Minibinder variants against a Streptomyces DsbA family protein

The target, a DsbA family protein from Streptomyces, has this sequence: MSETTPSSTAGPVVLDVWCELQCPDCRTALDDIRALRARYGDRLDIRLRHFPLEKHKHAFAAAQAAEEAFDQGQGWPYVEAVLARTERLAERGEPVLVDTAAELGLDAEEFETALIDGRHILIVDADQAEGKAIGVTGTPTYVIDDQRLDGGKSQEGLRERIEEIADRLLAQ

The starting binder has this sequence: NMSKKERRKIRRELNIELRALEALGRMYMALAEEYEEAGNIDVAEEAEREYDEAQEERDEVIEAMREV

Modelled complex:
Amino acid sequence: MSETTPSSTAGPVVLDVWCELQCPDCRTALDDIRALRARYGDRLDIRLRHFPLEKHKHAFAAAQAAEEAFDQGQGWPYVEAVLARTERLAERGEPVLVDTAAELGLDAEEFETALIDGRHILIVDADQAEGKAIGVTGTPTYVIDDQRLDGGKSQEGLRERIEEIADRLLAQ
Amino acid sequence: NMSKKERRKIRRELNIELRALEALGRMYMALAEEYEEAGNIDVAEEAEREYDEAQEERDEVIEAMREV
Repeated sequence: MSETTPSSTAGPVVLDVWCELQCPDCRTALDDIRALRARYGDRLDIRLRHFPLEKHKHAFAAAQAAEEAFDQGQGWPYVEAVLARTERLAERGEPVLVDTAAELGLDAEEFETALIDGRHILIVDADQAEGKAIGVTGTPTYVIDDQRLDGGKSQEGLRERIEEIADRLLAQ
Repeated sequence: NMSKKERRKIRRELNIELRALEALGRMYMALAEEYEEAGNIDVAEEAEREYDEAQEERDEVIEAMREV
């Protein structure tokens, strides 16, 4: 037997969540994300992956704003706040993104600068391209252990499936 | 060689162009879908070609941003 066994201590289990912030289904997914974070803590690394849908005029800018919020240390609170106002975002656009940052006490002037400068465009574009390459066609879509779980039509049972996979990986 | 101020100006100009191309692509995508649903396949295919051209230009702008 090899003295080196693949270890279950090789780092946290990664859950990629392919989302866009104009999508109401991604708002619905927040309950499951919160529950997963509470259950697994640091053993599950929940990563926002950007998949702005082209039909949603402000999704690409909203993804960039989310990246700025992560840089300022309040990424997930920002994502949750924007998802709570998807209709307002659709109607009013980028001012909603900046106003949301100010409401959370973030540096709103820096948000405006980041959007004008296109600071996060390349990160968002790379996520979108990777999502397309692995077969993401809608949001939310979860990827864990190279298994793609599509939540765009129905999210019933997805958290339980994610938990089953995560528990198996963490037991290794 | 290029100053931070010059790089920011170029990136802002590229971002303006990118936004215009994304808006154009969104318009052609919606048009293609509308005509396909209506059974006007030749018009839908023309709109799809215009979409593809906008996407090629978008990708060129993205590449230019990588150089800034």

All complexes here are modeled, and every binding outcome is a prediction drawn from them, not a measurement.

The first variant, R11S/N15Y/R19S/Q55M, is far less likely to bind than the starting design, by the model. In the starting binder, R11 rests against target D117, N15 hydrogen-bonds to the backbone of target L115 and I116, R19 forms a salt bridge with target E94, and Q55 hydrogen-bonds to target E54. The variant has no reliable placement. Removing positive charges and a compact hydrogen-bonding amide together may be too costly.

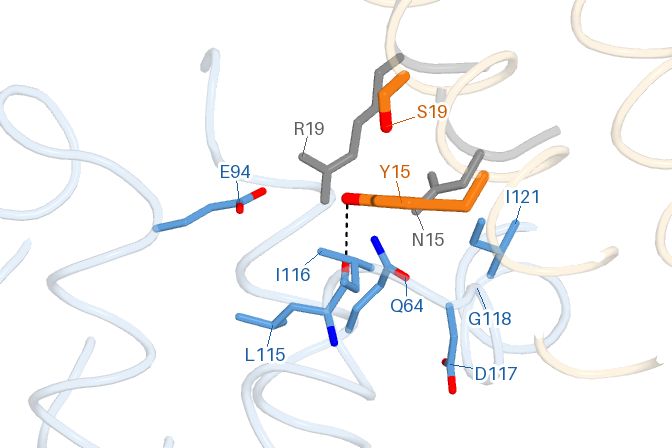
N15Y and R19S near target E94, L115, I116 and I121, with old side chains in gray, new ones in orange and target residues in blue. Only one of the repeated predictions is pictured each time, with dashes for its possible hydrogen bonds; the text counts only contacts that most of the models share.

With R19K/R26N/A30N, all in the binder's first helix, predicted affinity falls sharply. K19 keeps the salt bridge to target E94 and adds a hydrogen bond to the L115 backbone. N26 keeps the arginine's contact with target K57 but not E54, and N30 only grazes K57. Further along, binder R8 and R12 lose their salt bridges to target D117, which may matter more than the local changes.

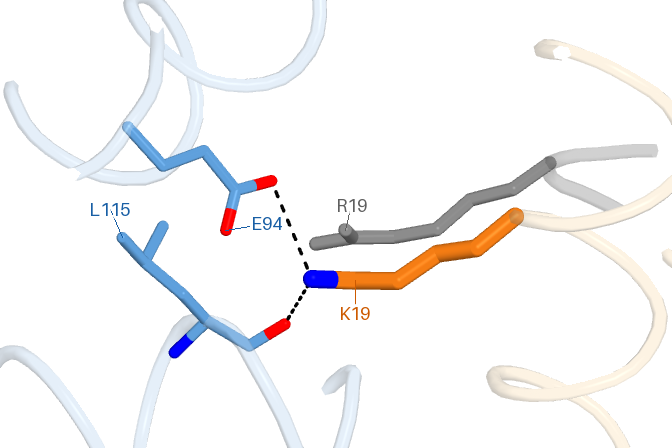
R19K with target E94 and L115.

The calculation strongly disfavors R8F/Y51E/R66D and cannot place it confidently. In the parent sequence, still the starting design, R8 pairs with target D117, Y51 hydrogen-bonds to target E54, and R66 pairs with target D125. The substitutions remove positive charge and put acids where they would face acids, so repulsion is a plausible cause.

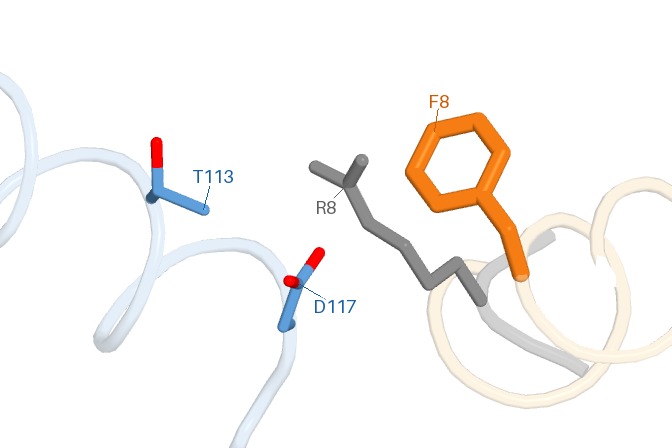
R8F, overlaid on the parent's pose, with target T113 and D117.

R12H/N15Y/R26Y/R66I also brings a large drop in predicted affinity. It gives up the arginines that bridge to target D117 and D125 and the one lying against target E54 and K57. It also again replaces N15, whose small amide suits the target's exposed backbone, with a bulky ring. No dependable pose emerges, so the new contacts are unknown.

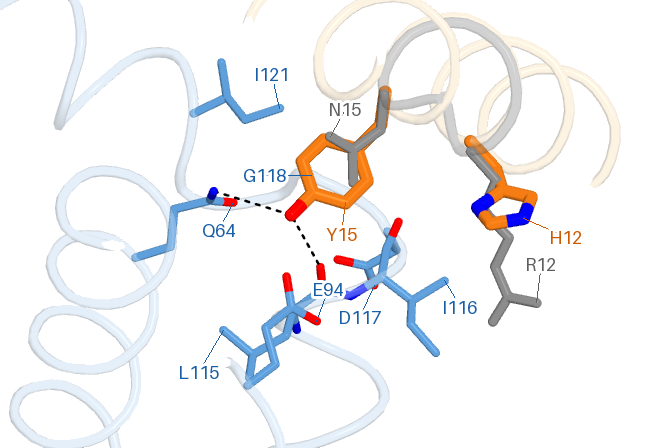
N15Y and R12H near target L115, I116, D117 and I121.

By the model, R26T/E45R/E46A/R58Y is much less likely to bind. T26 hydrogen-bonds to the backbone of target E54, while binder positions 45 and 46 make no lasting contact before or after. On the second helix, Y58 trades the arginine's salt bridge with target D125 for glancing contact with F60, I121 and D125, probably a poor exchange.

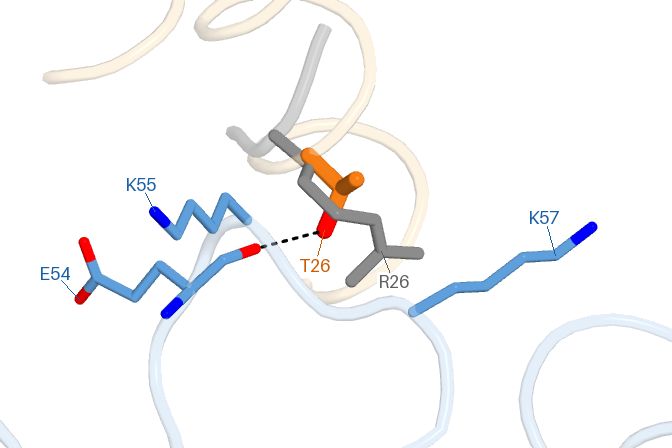
R26T with target E54, K55 and K57.

Predicted affinity falls steeply for R8L/L18F/R26D. The larger F18 reaches target F60 as well as I121, but L8 can only lean on target D117 where arginine paired with it, and D26 scarcely meets target K57. Binder N15 also loses its packing against target I121, and binder M29 against target E54. The added hydrophobic contact apparently cannot cover these losses.

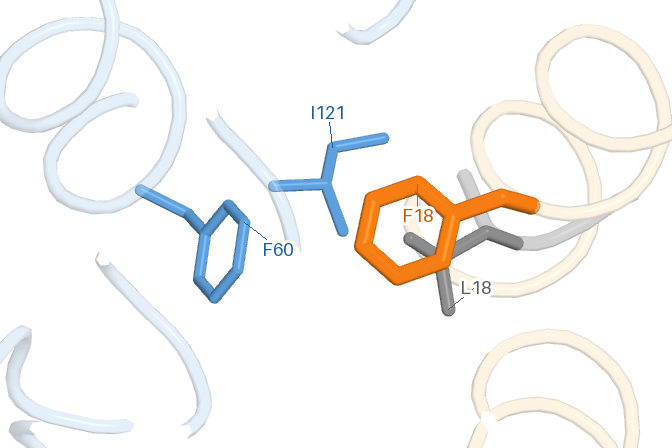
L18F with target F60 and I121.

R8K/E22Q/R58N/R66N is heavily disfavored by the calculation. Q22 lies against target F60 as the glutamate did, and binder L18 now touches it too. However, N58 leaves the interface, and N66 keeps only the contact with target L122, so target D125 loses its salt bridges. K8 and binder R12 also stop bridging to target D117. Leaving these aspartates unpaired is the likely cost.

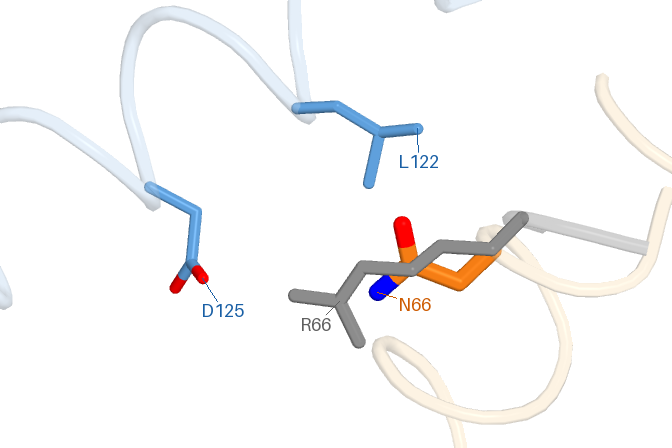
R66N with target L122 and D125.

The model rates R11W/L18N/R58E/I62V far less likely to bind and finds no convincing pose for it. In the parent sequence, R11 meets target D117, L18 covers target I121, and R58 and I62 meet target D125. A polar residue facing I121 and an acid facing D125 both look ill matched, though their effects cannot be separated.

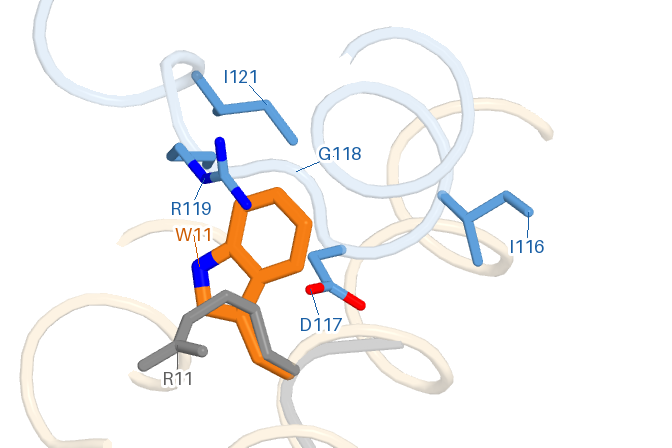
R11W, overlaid on the parent's pose, with target I116, D117, G118, R119 and I121.

With M29F/D52A/M65I, predicted affinity rises. F29 lies against target E54 as the methionine did, and binder position 52 has no steady contact in either form. I65, near the end of the second helix, extends the methionine's contact with target I121 to L122. Fuller coverage of this hydrophobic pair by a branched side chain may help, although no substitution is tested alone and binder R66 loses its salt bridge to target D125. This variant becomes the parent sequence.

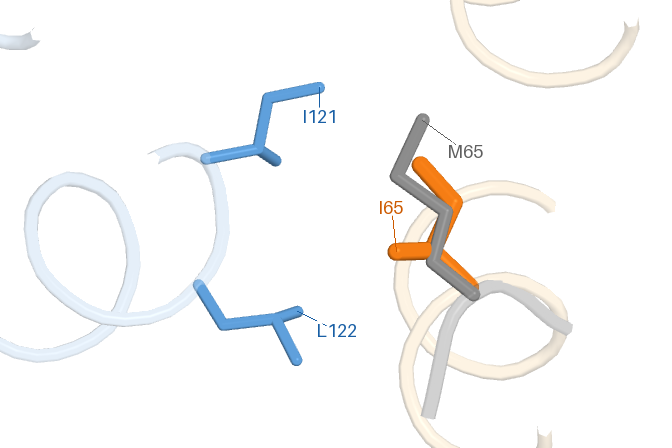
M65I with target I121 and L122.

Against that new parent, R26K/I65L/R66H is far less likely to bind, by the model. K26 adds target E54 to the existing contact with K57, and H66 stays against target L122. L65 touches target I121 but no longer L122. This hints that side-chain shape matters at binder position 65, but such modest contact changes do not fully explain the drop.

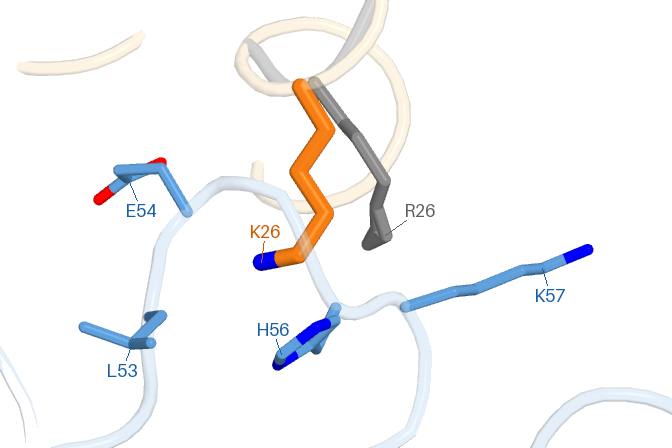
R26K with target L53, E54, H56 and K57.

The calculation also goes strongly against R19Y/E22D/I65L/R66E. Y19 exchanges the salt bridge to target E94 for a hydrogen bond to target Q64, and the shorter D22 hardly reaches target F60. L65 again misses target L122. E66 still touches L122, but brings negative charge to the neighborhood of target D125. Poorer charge matching and thinner packing probably both contribute.

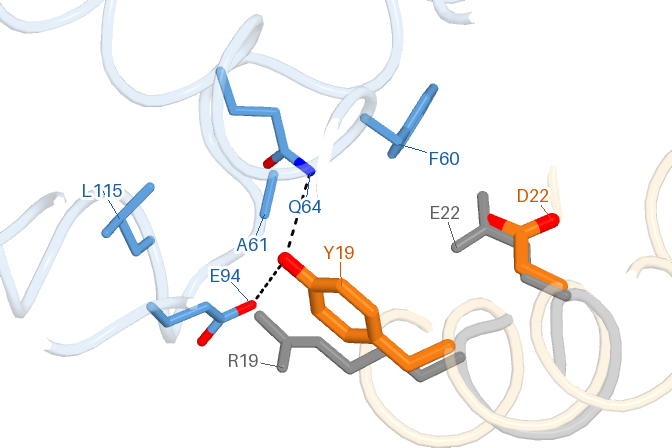
R19Y and E22D near target F60, Q64 and E94.

G25K/R26N/E37A/Y51F is favored by the calculation. Where glycine only brushed target E54, K25 forms a salt bridge with it. N26 keeps the contact with target K57 and hydrogen-bonds to the backbone of target E54 and K55. F51 gives up the tyrosine's hydrogen bond but still packs against E54, A37 stays off the interface, and binder R66 regains its bridge to target D125. R26N appeared earlier in a disfavored variant without these backbone bonds, so its value seems to depend on its neighbors. All these substitutions pass into the parent sequence.

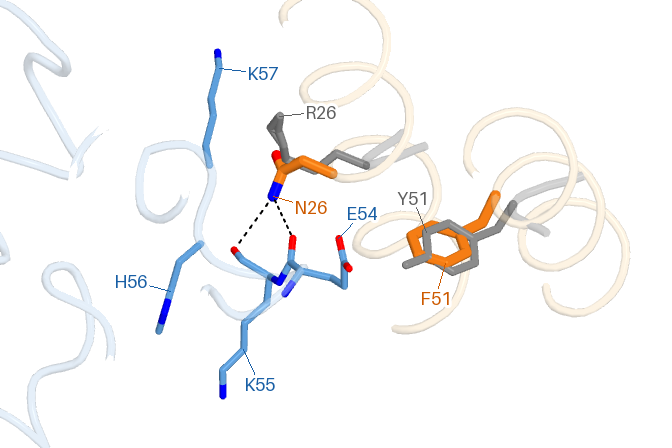
R26N and Y51F with target E54, K55, H56 and K57.

For L18T/K25Q/F51G, predicted affinity drops a long way. T18 still touches target I121, but neither Q25 nor G51 holds on to target E54, and binder N26 loses its bonds to that loop's backbone. New contacts, including a hydrogen bond from binder Q55 to E54, do not make up for this. The charge and the ring may together steady the loop for N26.

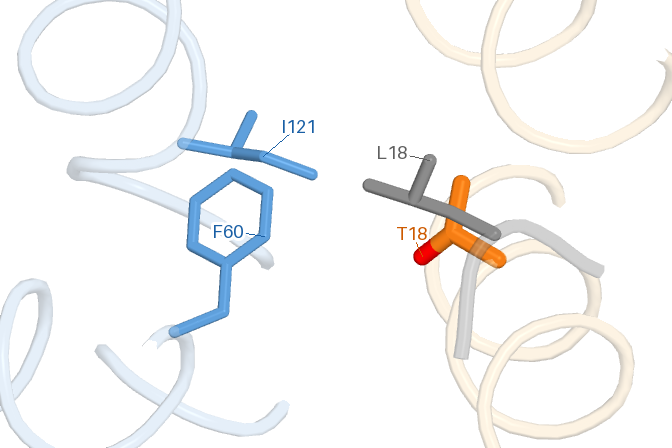
L18T with target F60 and I121.

R11K/R19H/N26D leaves the binder much less likely to bind, by the model, and its position on the target is uncertain. K11 keeps a positive charge for target D117, but the shorter, mostly neutral H19 is an unlikely partner for target E94. D26 lacks the side-chain donor with which asparagine can bond to the backbone of target E54 and K55, and it puts an acid near E54. Either change could be responsible.

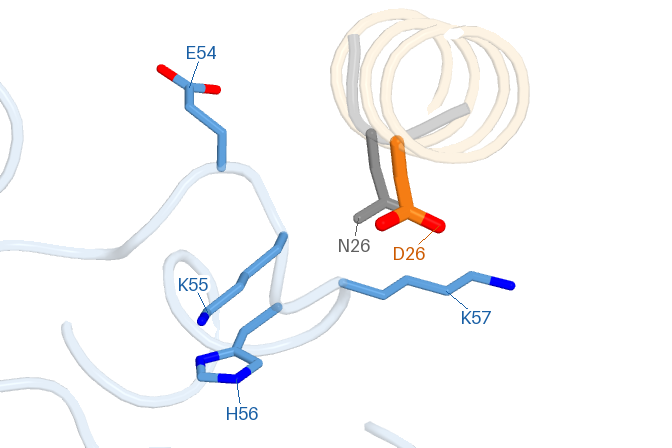
N26D with target E54, K55, H56 and K57.

Predicted affinity falls with R12A/E22Y/R58L/R66K, though less steeply than for the other disfavored variants. A12 still touches target I116 and D117 but has no salt bridge. Target D125 is left unpaired as L58 withdraws and K66 contacts only L122. Meanwhile, Y22 packs against target F60 and removes a glutamate that, in this parent, sits close to the like-charged target E54. That relief, with new contacts to target G118 and F60 elsewhere, may soften the loss.

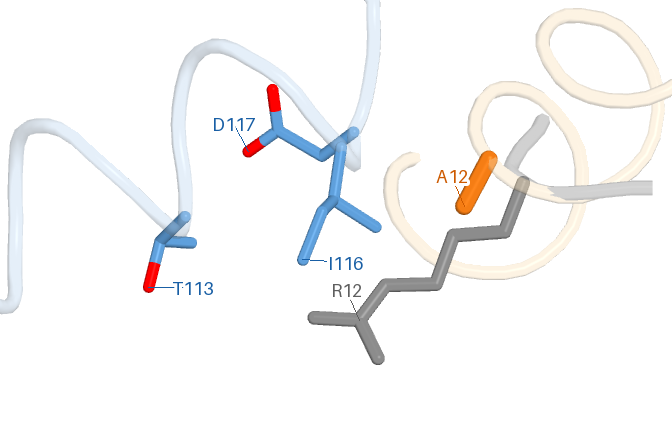
R12A with target T113, I116 and D117.

N26R/F29Y/F51Y/I62Q is strongly disfavored by the calculation. R26 hydrogen-bonds to the backbone of target L53, E54 and H56, while Y29 keeps the ring's contacts with target E54 and K55. Y51 adds a hydrogen bond to E54, and Q62 adds one to target D125. Yet binder I65 loses target I121, R66 loses its bridge to D125, and R12 loses its packing against target D117. Extra hydrogen bonds seem not to repay this loosening elsewhere.

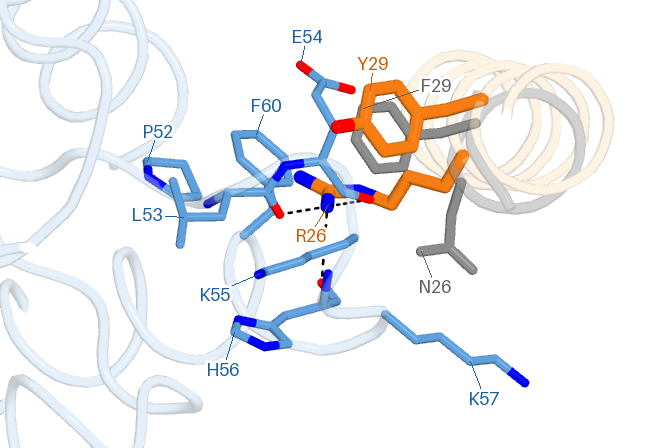
N26R and F29Y with the target stretch from P52 to K57, and target F60.

The best design overall combines M29F/D52A/M65I with G25K/R26N/E37A/Y51F. It has a confidently modeled interface and is predicted to bind far better than the starting design. Its sequence is: NMSKKERRKIRRELNIELRALEALKNMYFALAEEYEAAGNIDVAEEAEREFAEAQEERDEVIEAIREV

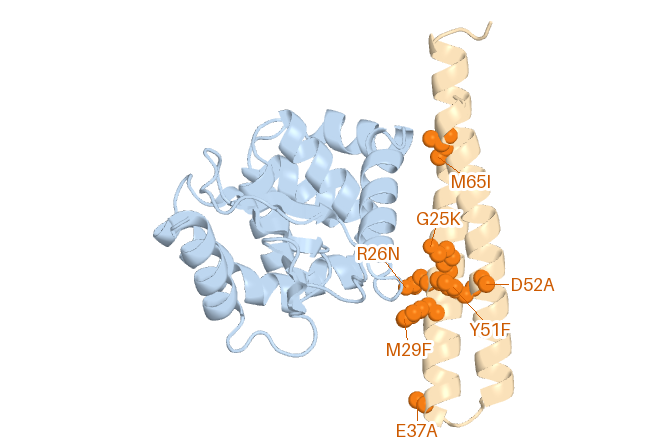
The whole final complex, with the target in pale blue, the binder in pale orange and side chains that differ from the start as orange spheres.

The predictions favor a binder that meets this target's acidic residues with long, positive side chains. Binder R8 and R12 pair with target D117, with R11 alongside, while R19 pairs with target E94, K25 with E54, and R58 and R66 with D125. Every variant replacing the arginine at 8, 11, 12, 19, 58 or 66 is disfavored, even when lysine stands in, although each carries other substitutions too.

Between the charges, the models favor hydrophobic cover: binder L18 on target I121, I65 across I121 and L122, and I62 beside D125. Phenylalanines at binder positions 29 and 51 flank target E54. Compact amides at binder positions 15 and 26 bond to exposed target backbone, with N26 favored only in the company of K25 and these rings.

The calculations argue against new acids facing target E54 or D125, tyrosine at binder position 15, leucine at 65, and added hydrogen bonds that come at the expense of packing and salt bridges. Binder E22 remains close to target E54, and the effect of replacing it alone is untested.